# Nanobody substitutions against an alphaproteobacterial endonuclease

The target was an endonuclease from Alphaproteobacteria.

Target sequence: MRTFEPTVYILASRYRGALYTGVTSDLLARIHQHRCGTFDGYAKRRGIESLVWFERHDDIEIAIRREKTIKRWSRQWKFNTIEASNREWRDLAVDLGFSPL

Starting nanobody, numbered sequentially along the chain: QVQLVESGGGLVQAGGSLRLSCAASGFTSGGIYMGWYRQAPGKQRELVAAISGSGNTNYADFVKGRFTISRGNAKNTVYLQMNSLSVEDTAVYYCATVRLVVTPNGFDTYWGQGTQVTVSS

Backbone model:
């Protein structure tokens, strides 16, 4: 039986670098796909691979709307949001079991 | 209360096989990342293999196709089939799970007590 965890996430190339916003029902699988280039090769080619922020939701429709809202934010609002809980822009995928980049 | 119980460790000759099991209890729902980690004396704990709630797998480079992670029929059980074991695989093997929570960057991590795997030459 498959389980789903709707999640909005932000990837970064470096501290305050290029950003990629996405939504998924399986964050760990999606991060793996990004790092292998099998989901969105643009992000990987630009080095946008570090997981700097995520937000789980109980409802996929809410997560999709949240992702669209975040995509419209200025870079500074995205920076403020990331830094509210990840001031040092650590790669949070390491905390979820991935190897360091 | 979440509990993880490992089993299947033991002593095995080089070239042999072992199958580790991890049973998790205390979960109510949600996608569950489950994985196996190992720690040899004097070394840091390292990822061996992981499986996501949707069944996607991830393996450390040193596995080189020798180990296979899988879920049991009950979704709260994972297995690690270890083949072609060598002395370098000697370690305590830990089961772990990560559950995302509804907060920015929120997750909970749970660890088992570990099971010893010893590979003799």
């Amino acid at each position: 039986m498959r389980t789903f965890e709707p999640t909005v996430y932000i990837l970064a190339s470096r501290y305050r670098g290029a950003l990629y916003t996405g939504v998924t029902s399986d964050l760990l699988a999606r991060i793996h796909q990004h790092r292998c280039g099998t989901f969105d090769g643009y992000a990987k080619r630009r080095g946008i691979e570090s997981l700097v922020w995520f937000e789980r939701h109980d409802d996929i429709e809410i997560a999709i709307r949240r992702e669209k809202t975040i995509k419209r934010w200025s870079r500074q609002w995205k920076f403020n949001t990331i830094e509210a809980s990840n001031r040092e822009w650590r790669d949070l995928a390491v905390d979820l079991g991935f190897s360091p980049l | 209360q979440v509990q993880l119980v490992e089993s299947g460790g033991g002593l095995v000759q080089a070239g042999g096989s072992l199958r580790l099991s991890c049973a998790a209890s205390g979960f109510t729902s949600g996608g569950i990342y489950m994985g196996w980690y190992r720690q040899a004396p004097g070394k840091q704990r390292e990822l061996v293999a992981a499986i996501s709630g949707s069944g996607n797998t991830n393996y450390a480079d040193f596995v080189k196709g020798r180990f296979t992670i899988s879920r049991g029929n009950a979704k709260n059980t994972v297995y690690l089939q270890m083949n072609s074991l060598s002395v370098e695989d000697t370690a305590v093997y830990y089961c772990a799970t990560v559950r995302l929570v509804v907060t920015p960057n929120g997750f909970d991590t749970y660890w088992g007590q570990g099971t010893q795997v010893t590979v003799s030459s």

All structures and binding effects described here were computed rather than measured.

## V101L/V102R

In the binder's CDR3, Val101 grazed target Arg56 and Val102 rested against it. Replacing both gave a predicted gain, and this variant became the working design. Leu101 stayed peripheral, while Arg102 formed a salt bridge with target Asp58, which probably outweighed the cost of bringing a positive charge near Arg56.

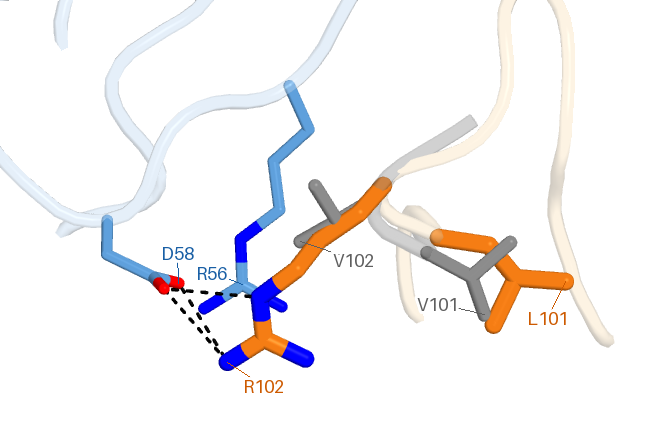
V101L/V102R beside target Arg56 and Asp58, with old side chains gray, new ones orange and target residues blue. The close-ups each come from a single predicted structure, whose polar contacts are dashed; the text counts only contacts that most of the models share.

## G31H/V98F

Gly31 in CDR1 and Val98 in CDR3 made glancing contact with target Thr3 and Leu96, respectively. The calculation was indifferent to the pair, so the working design stood. Phe98 packed against Leu96, but His31 found no stable partner; the extra packing brought no evident net benefit.

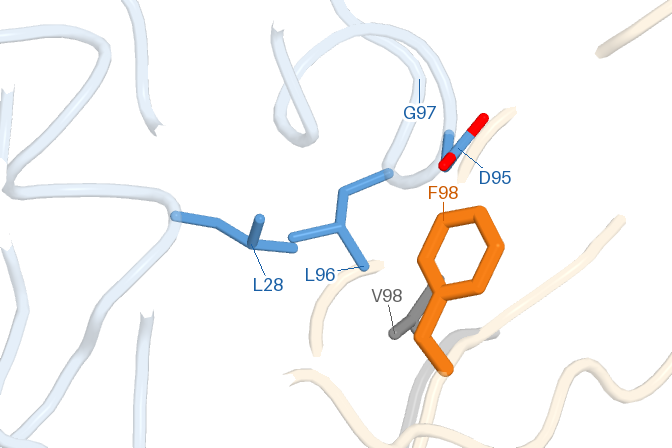
V98F near target Leu28, Asp95 and Leu96.

## N56F/F107Y

Asn56 in CDR2 lay against target His32, and Phe107 in CDR3 against target Asp95 and Leu96. These substitutions were predicted to stabilize the complex and were carried forward. Phe56 spread across target Leu28, Ala29 and His32, while binder Ser52 gained a hydrogen bond to target Asp26. Since Tyr107 kept the same partners, aromatic coverage of that largely nonpolar helical patch seemed the likelier contributor.

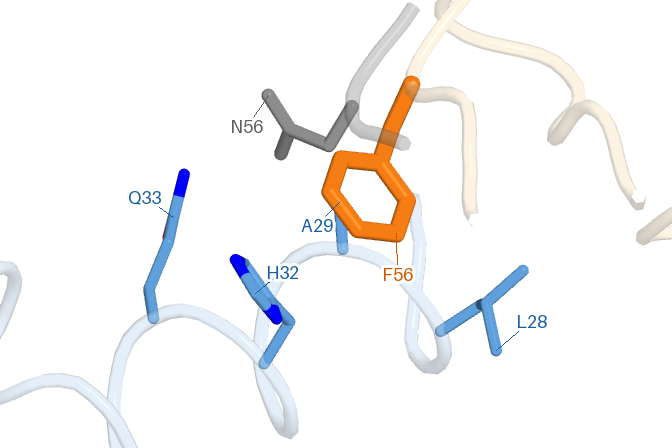
N56F with target Leu28, Ala29 and His32.

## P104S

Pro104 in CDR3 skimmed target Trp53, Phe54, Glu55 and Ser85. Serine was predicted to be tolerated, without advantage, and was not adopted. It contacted Trp53 and hydrogen-bonded to it, perhaps only repaying the loss of proline's rigidity.

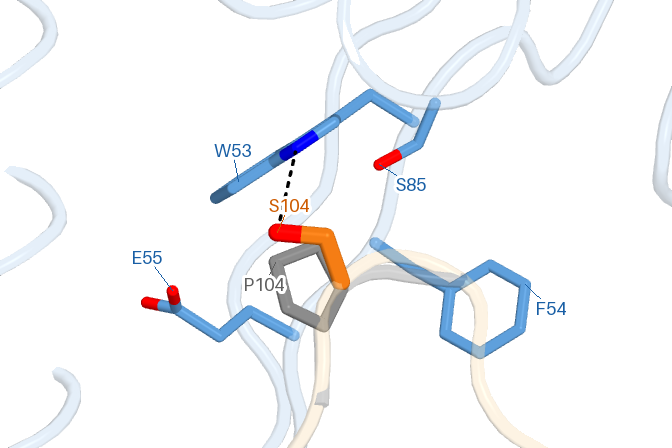
P104S among target Trp53, Phe54, Glu55 and Ser85.

## R102K

Binder Arg102 held the salt bridge to target Asp58. Lysine made no appreciable predicted difference, and arginine stayed. Lys102 preserved the bridge and also leaned on target Arg56, suggesting that positive charge mattered more than the group carrying it.

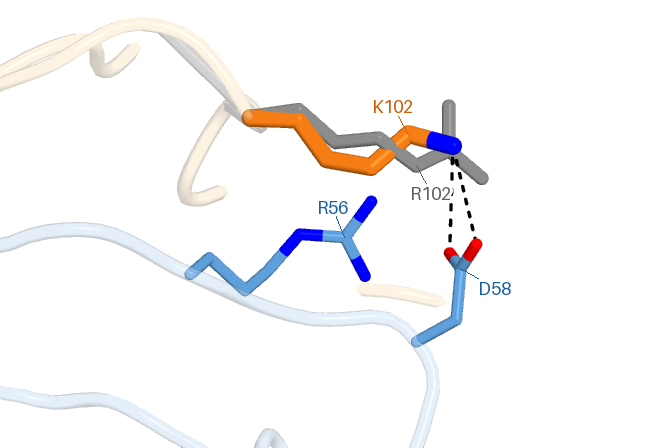
R102K next to target Arg56 and Asp58.

## S52R/G53R

In CDR2, Ser52 hydrogen-bonded to target Asp26, which Gly53 only brushed. The calculation disfavored the two arginines. Arg52 made a salt bridge with Asp26 and reached target Leu28 and Ala29, while Arg53 scarcely met target Thr3. Binder Ser54, however, lost its hydrogen bonds to Asp26. The bulky side chains probably disrupted a compact polar arrangement worth more than the new charge pair.

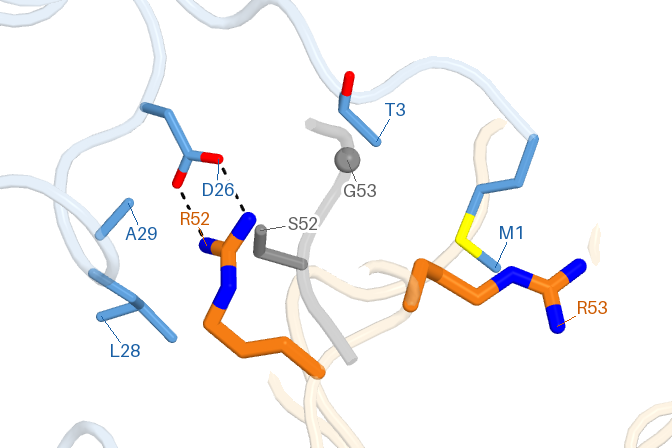
S52R/G53R with target Thr3, Asp26, Leu28 and Ala29.

## L100P/G106L

Leu100 in CDR3 sat against target Glu5, Phe54 and Arg56, with a backbone hydrogen bond to Arg56; binder Gly106 lay at the edge of Phe54. A large predicted loss followed. Pro100 kept the hydrogen bond but lost Glu5, and Leu106 added no real packing. Either constraining the backbone with proline or removing a flexible glycine could have strained the loop.

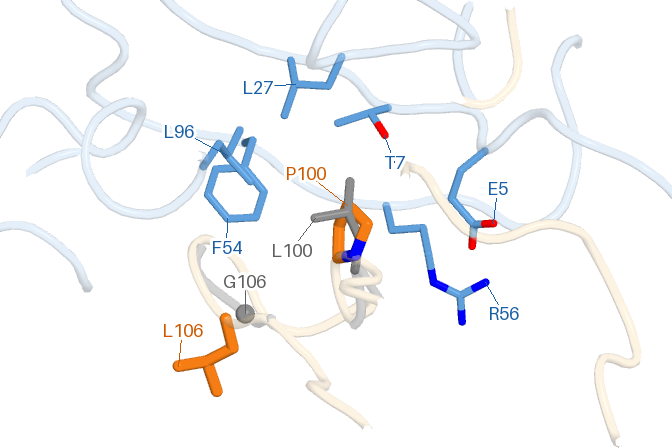
L100P/G106L near target Glu5, Phe54 and Arg56.

## Y107L

Binder Tyr107 covered target Asp95 and Leu96. Leucine was predicted to be advantageous and entered the working design. It packed against target Phe54 and Asp95. Elsewhere, binder Pro104 settled onto target Trp53, and the CDR2 backbone gained hydrogen bonds to target Arg2 and Thr3. The smaller aliphatic side chain may have let the nanobody seat more closely.

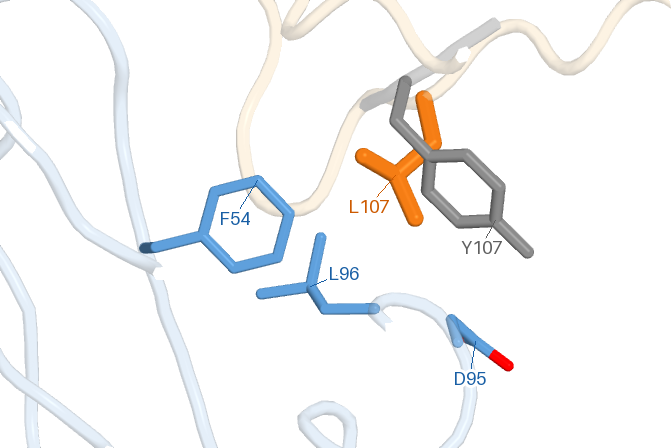
Y107L beside target Phe54, Asp95 and Leu96.

## L100K/N105S

Binder Leu100 contacted target Glu5, Leu27 and Arg56. Asn105, also in CDR3, nestled among target Trp53, Phe54, Ser85 and Leu92, hydrogen-bonding to the Phe54 backbone through both main chain and side chain. This variant was predicted to destabilize the complex. Lys100 formed a salt bridge with Glu5, while Ser105 kept the hydrogen bonds but packed only against Phe54. Partly burying the lysine's charge may have cost more than the bridge returned.

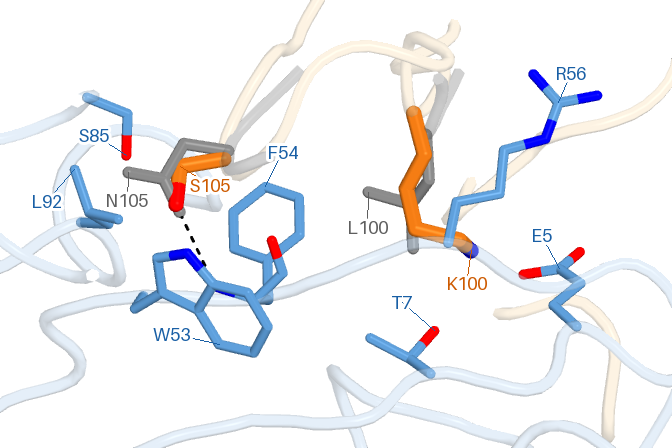
L100K/N105S with target Glu5, Trp53, Phe54 and Arg56.

## G30L/T103W

Gly30 in CDR1 had no consistent partner, and Thr103 in CDR3 just reached target Phe54. The larger residues produced a predicted loss. Neither made more than marginal contact, and the CDR2 backbone bonds to target Arg2 and Thr3 disappeared. The added bulk apparently disturbed neighboring interactions without supplying its own.

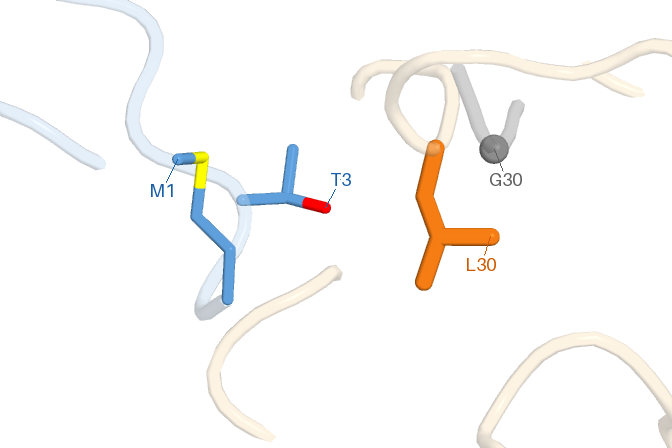
G30L near target Met1 and Thr3.

## I32V/N105S

Ile32 in CDR1 lightly touched target Thr3 and Glu5, while binder Asn105 occupied its niche beside target Phe54. This combination was predicted to be neutral and was left behind. Val32 packed against Glu5, and Ser105 again kept the hydrogen bonds with less packing. That pointed to Lys100 as the likelier liability in L100K/N105S, although Val32 might have compensated here.

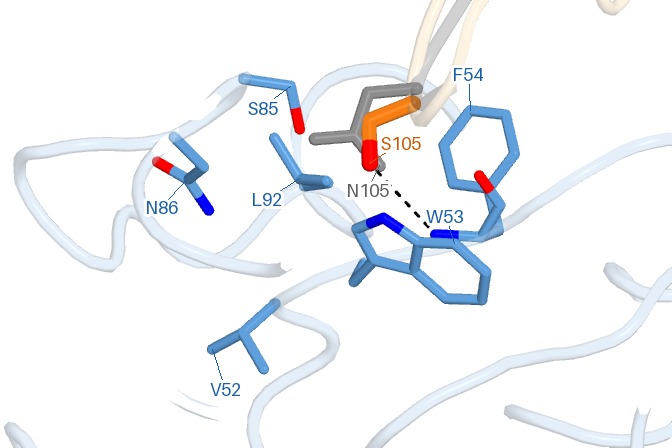
N105S among target Trp53, Phe54, Ser85 and Leu92.

## G30Y/L107H

Binder Gly30 lacked a steady contact, whereas Leu107 lay against target Phe54 and Asp95. Changing both was predicted to be damaging. Tyr30 made a backbone hydrogen bond to target Thr3, but binder Gly53 lost its own, and His107 gave up Phe54. A polar ring may have suited that aromatic neighbor less well than leucine, though the two substitutions were not separated.

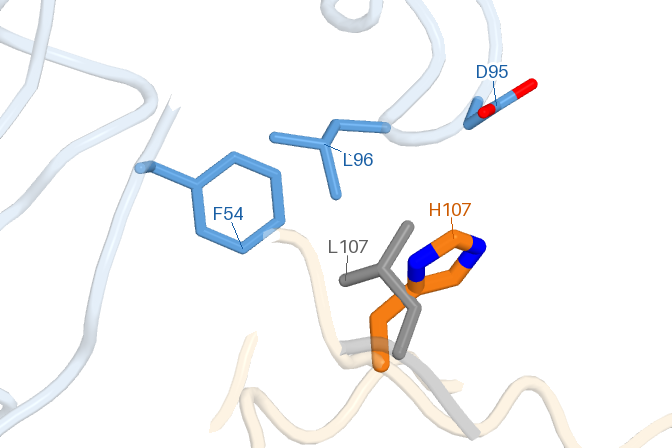
L107H with target Phe54, Asp95 and Leu96.

## G31I/N58K

Gly31 in CDR1 grazed target Thr3, and Asn58 in CDR2 skirted target Gly97 and Phe98. The calculation strongly favored this variant, making it the working design. Lys58 lay against Phe98, while Ile31 joined binder Phe27 and Met34 around target Met1. The backbone of binder Gly30 bonded to target Glu5, although CDR2 lost its bonds to target Arg2 and Thr3. A hydrophobic cluster around Met1 was a plausible source of the gain, but Lys58 may have shared the credit.

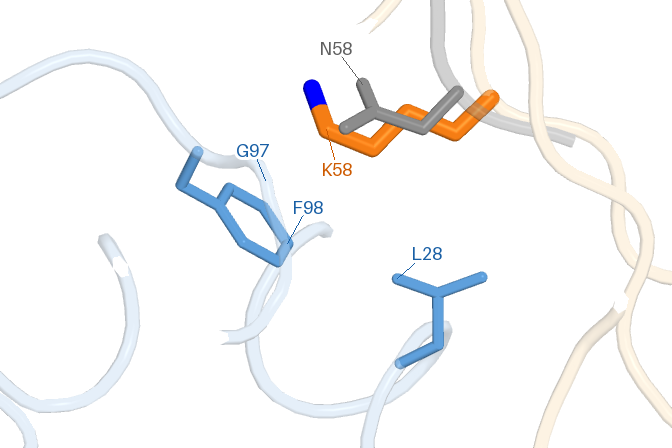
N58K beside target Leu28, Gly97 and Phe98.

## I51D/N105I

Ile51 in CDR2 hardly reached target Met1; binder Asn105 hydrogen-bonded to the backbone of target Phe54. The predicted loss was large. Ile105 retained the packing and main-chain bond but could not make the side-chain bond that asparagine and serine both supplied. Asp51 had no stable target contact and may have put a charge into the nanobody's own core. Either defect could have been responsible.

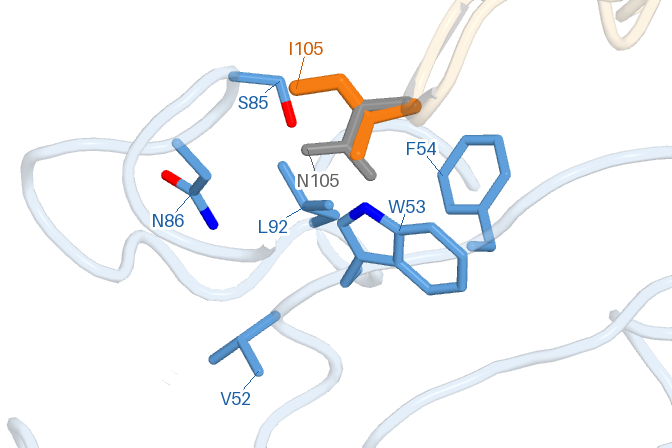
N105I among target Trp53, Phe54, Ser85 and Leu92.

## S52K/L101A

Binder Ser52 hydrogen-bonded to target Asp26, and binder Leu101 brushed target Arg56. These substitutions were predicted to destabilize the complex severely. Ala101 remained peripheral, but Lys52 abandoned Asp26 for target Leu28 and the Gly97 backbone, and several CDR1 contacts vanished. As with arginine, a long side chain at position 52 probably could not fit without shifting the interface.

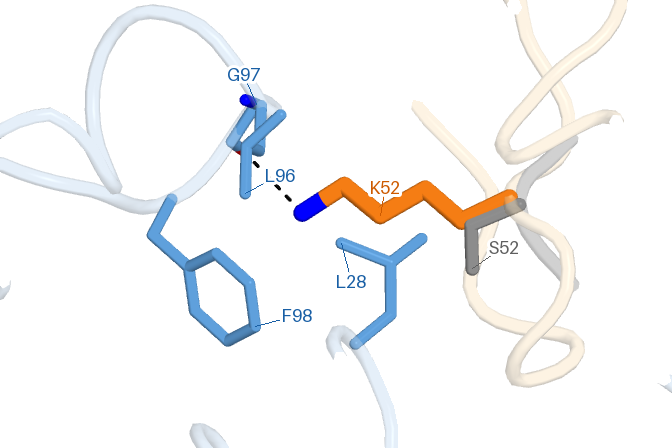
S52K near target Leu28 and Gly97, with the old binder superposed on the new pose.

## I51M/L100D

Binder Ile51 sat at the fringe of target Met1, while binder Leu100 rested on target Phe54 and Arg56. The pair was heavily disfavored by the calculation. Met51 found no steady partner; Asp100 kept leucine's contacts and added a hydrogen bond to target Thr7, while CDR1 lost some packing. Stripping water from a carboxylate beside Phe54 was a likely penalty, consistent with the lysine result.

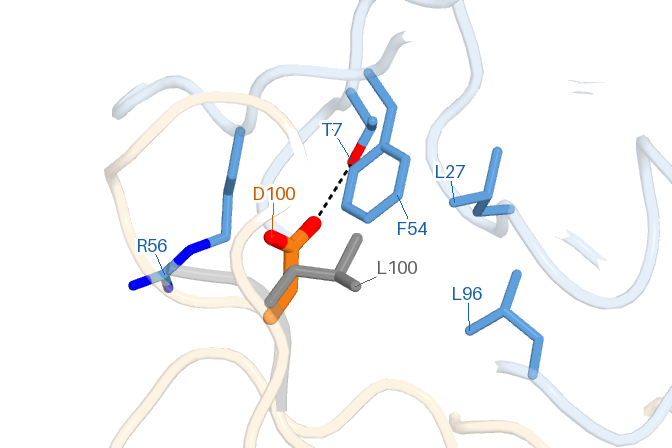
L100D with target Thr7, Phe54 and Arg56.

## G30S/I31G

In CDR1, the Gly30 backbone bonded to target Glu5 and Ile31 packed against target Met1. This variant was predicted to be highly damaging. Ser30 contacted target Thr3 instead, and Met1 lost its packing with binder positions 27, 31 and 34. With Lys58 still present, this supported a role for the hydrophobic cluster, although replacing Gly30 may also have hurt.

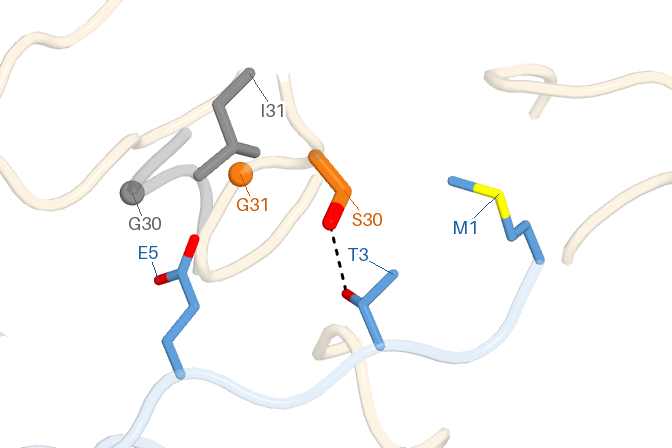
G30S/I31G near target Met1, Thr3 and Glu5, with the old binder superposed on the new pose.

## I51F

Binder Ile51 made only slight contact with target Met1. Phenylalanine brought neither a predicted gain nor a loss, so isoleucine remained. The ring was equally peripheral; binder Ser54 gained packing against target Asp26 as framework Arg71 lost contact with Met1. The position seemed to accept a larger hydrophobe without using it.

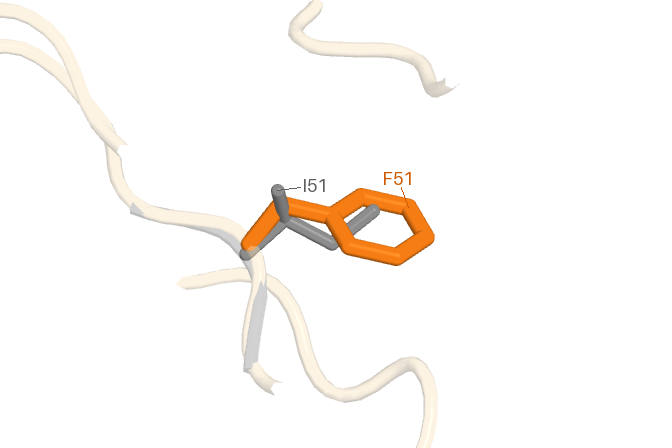
I51F, with no target residue close enough to draw.

## The final design and what the target wants

The best design came from the G31I/N58K variant and carried G31I/N56F/N58K/V101L/V102R/F107L overall. Its predicted gain over the start was large, and its interface was modelled with confidence.

Final sequence: QVQLVESGGGLVQAGGSLRLSCAASGFTSGIIYMGWYRQAPGKQRELVAAISGSGFTKYADFVKGRFTISRGNAKNTVYLQMNSLSVEDTAVYYCATVRLLRTPNGLDTYWGQGTQVTVSS

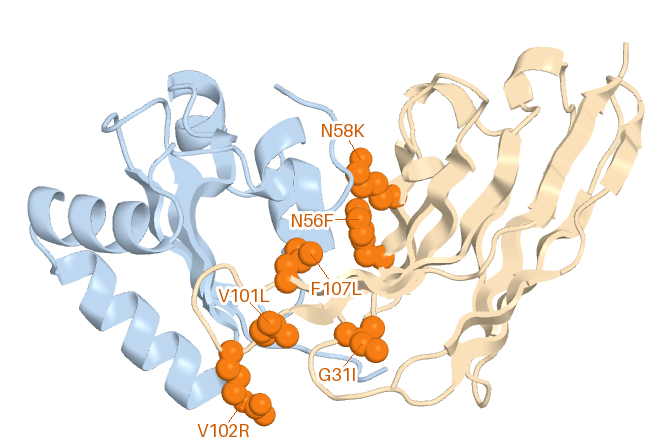
The final complex, with the target pale blue, the binder pale orange and side chains differing from the start as orange spheres.

The predictions favored a CDR3 fitted along the target's Trp53–Arg56 strand, with leucines at binder positions 100 and 107, a small hydrogen-bonding side chain at 105 for the backbone of target Phe54, and arginine or lysine at 102 facing target Asp58. In CDR2, they favored serines at 52 and 54 for target Asp26, and phenylalanine at 56 over target Leu28, Ala29 and His32. Binder Ile31 and Lys58, favored as a pair, extended the packing to target Met1 and Phe98.

The changes to avoid, all inferred from paired substitutions, were charge or proline at binder position 100, long basic residues at 52, aspartate at 51, isoleucine at 105, histidine at 107 and replacement of Gly30. A new salt bridge brought no predicted benefit when it came at the expense of a hydrophobic side chain or established hydrogen bonds at the center of the interface.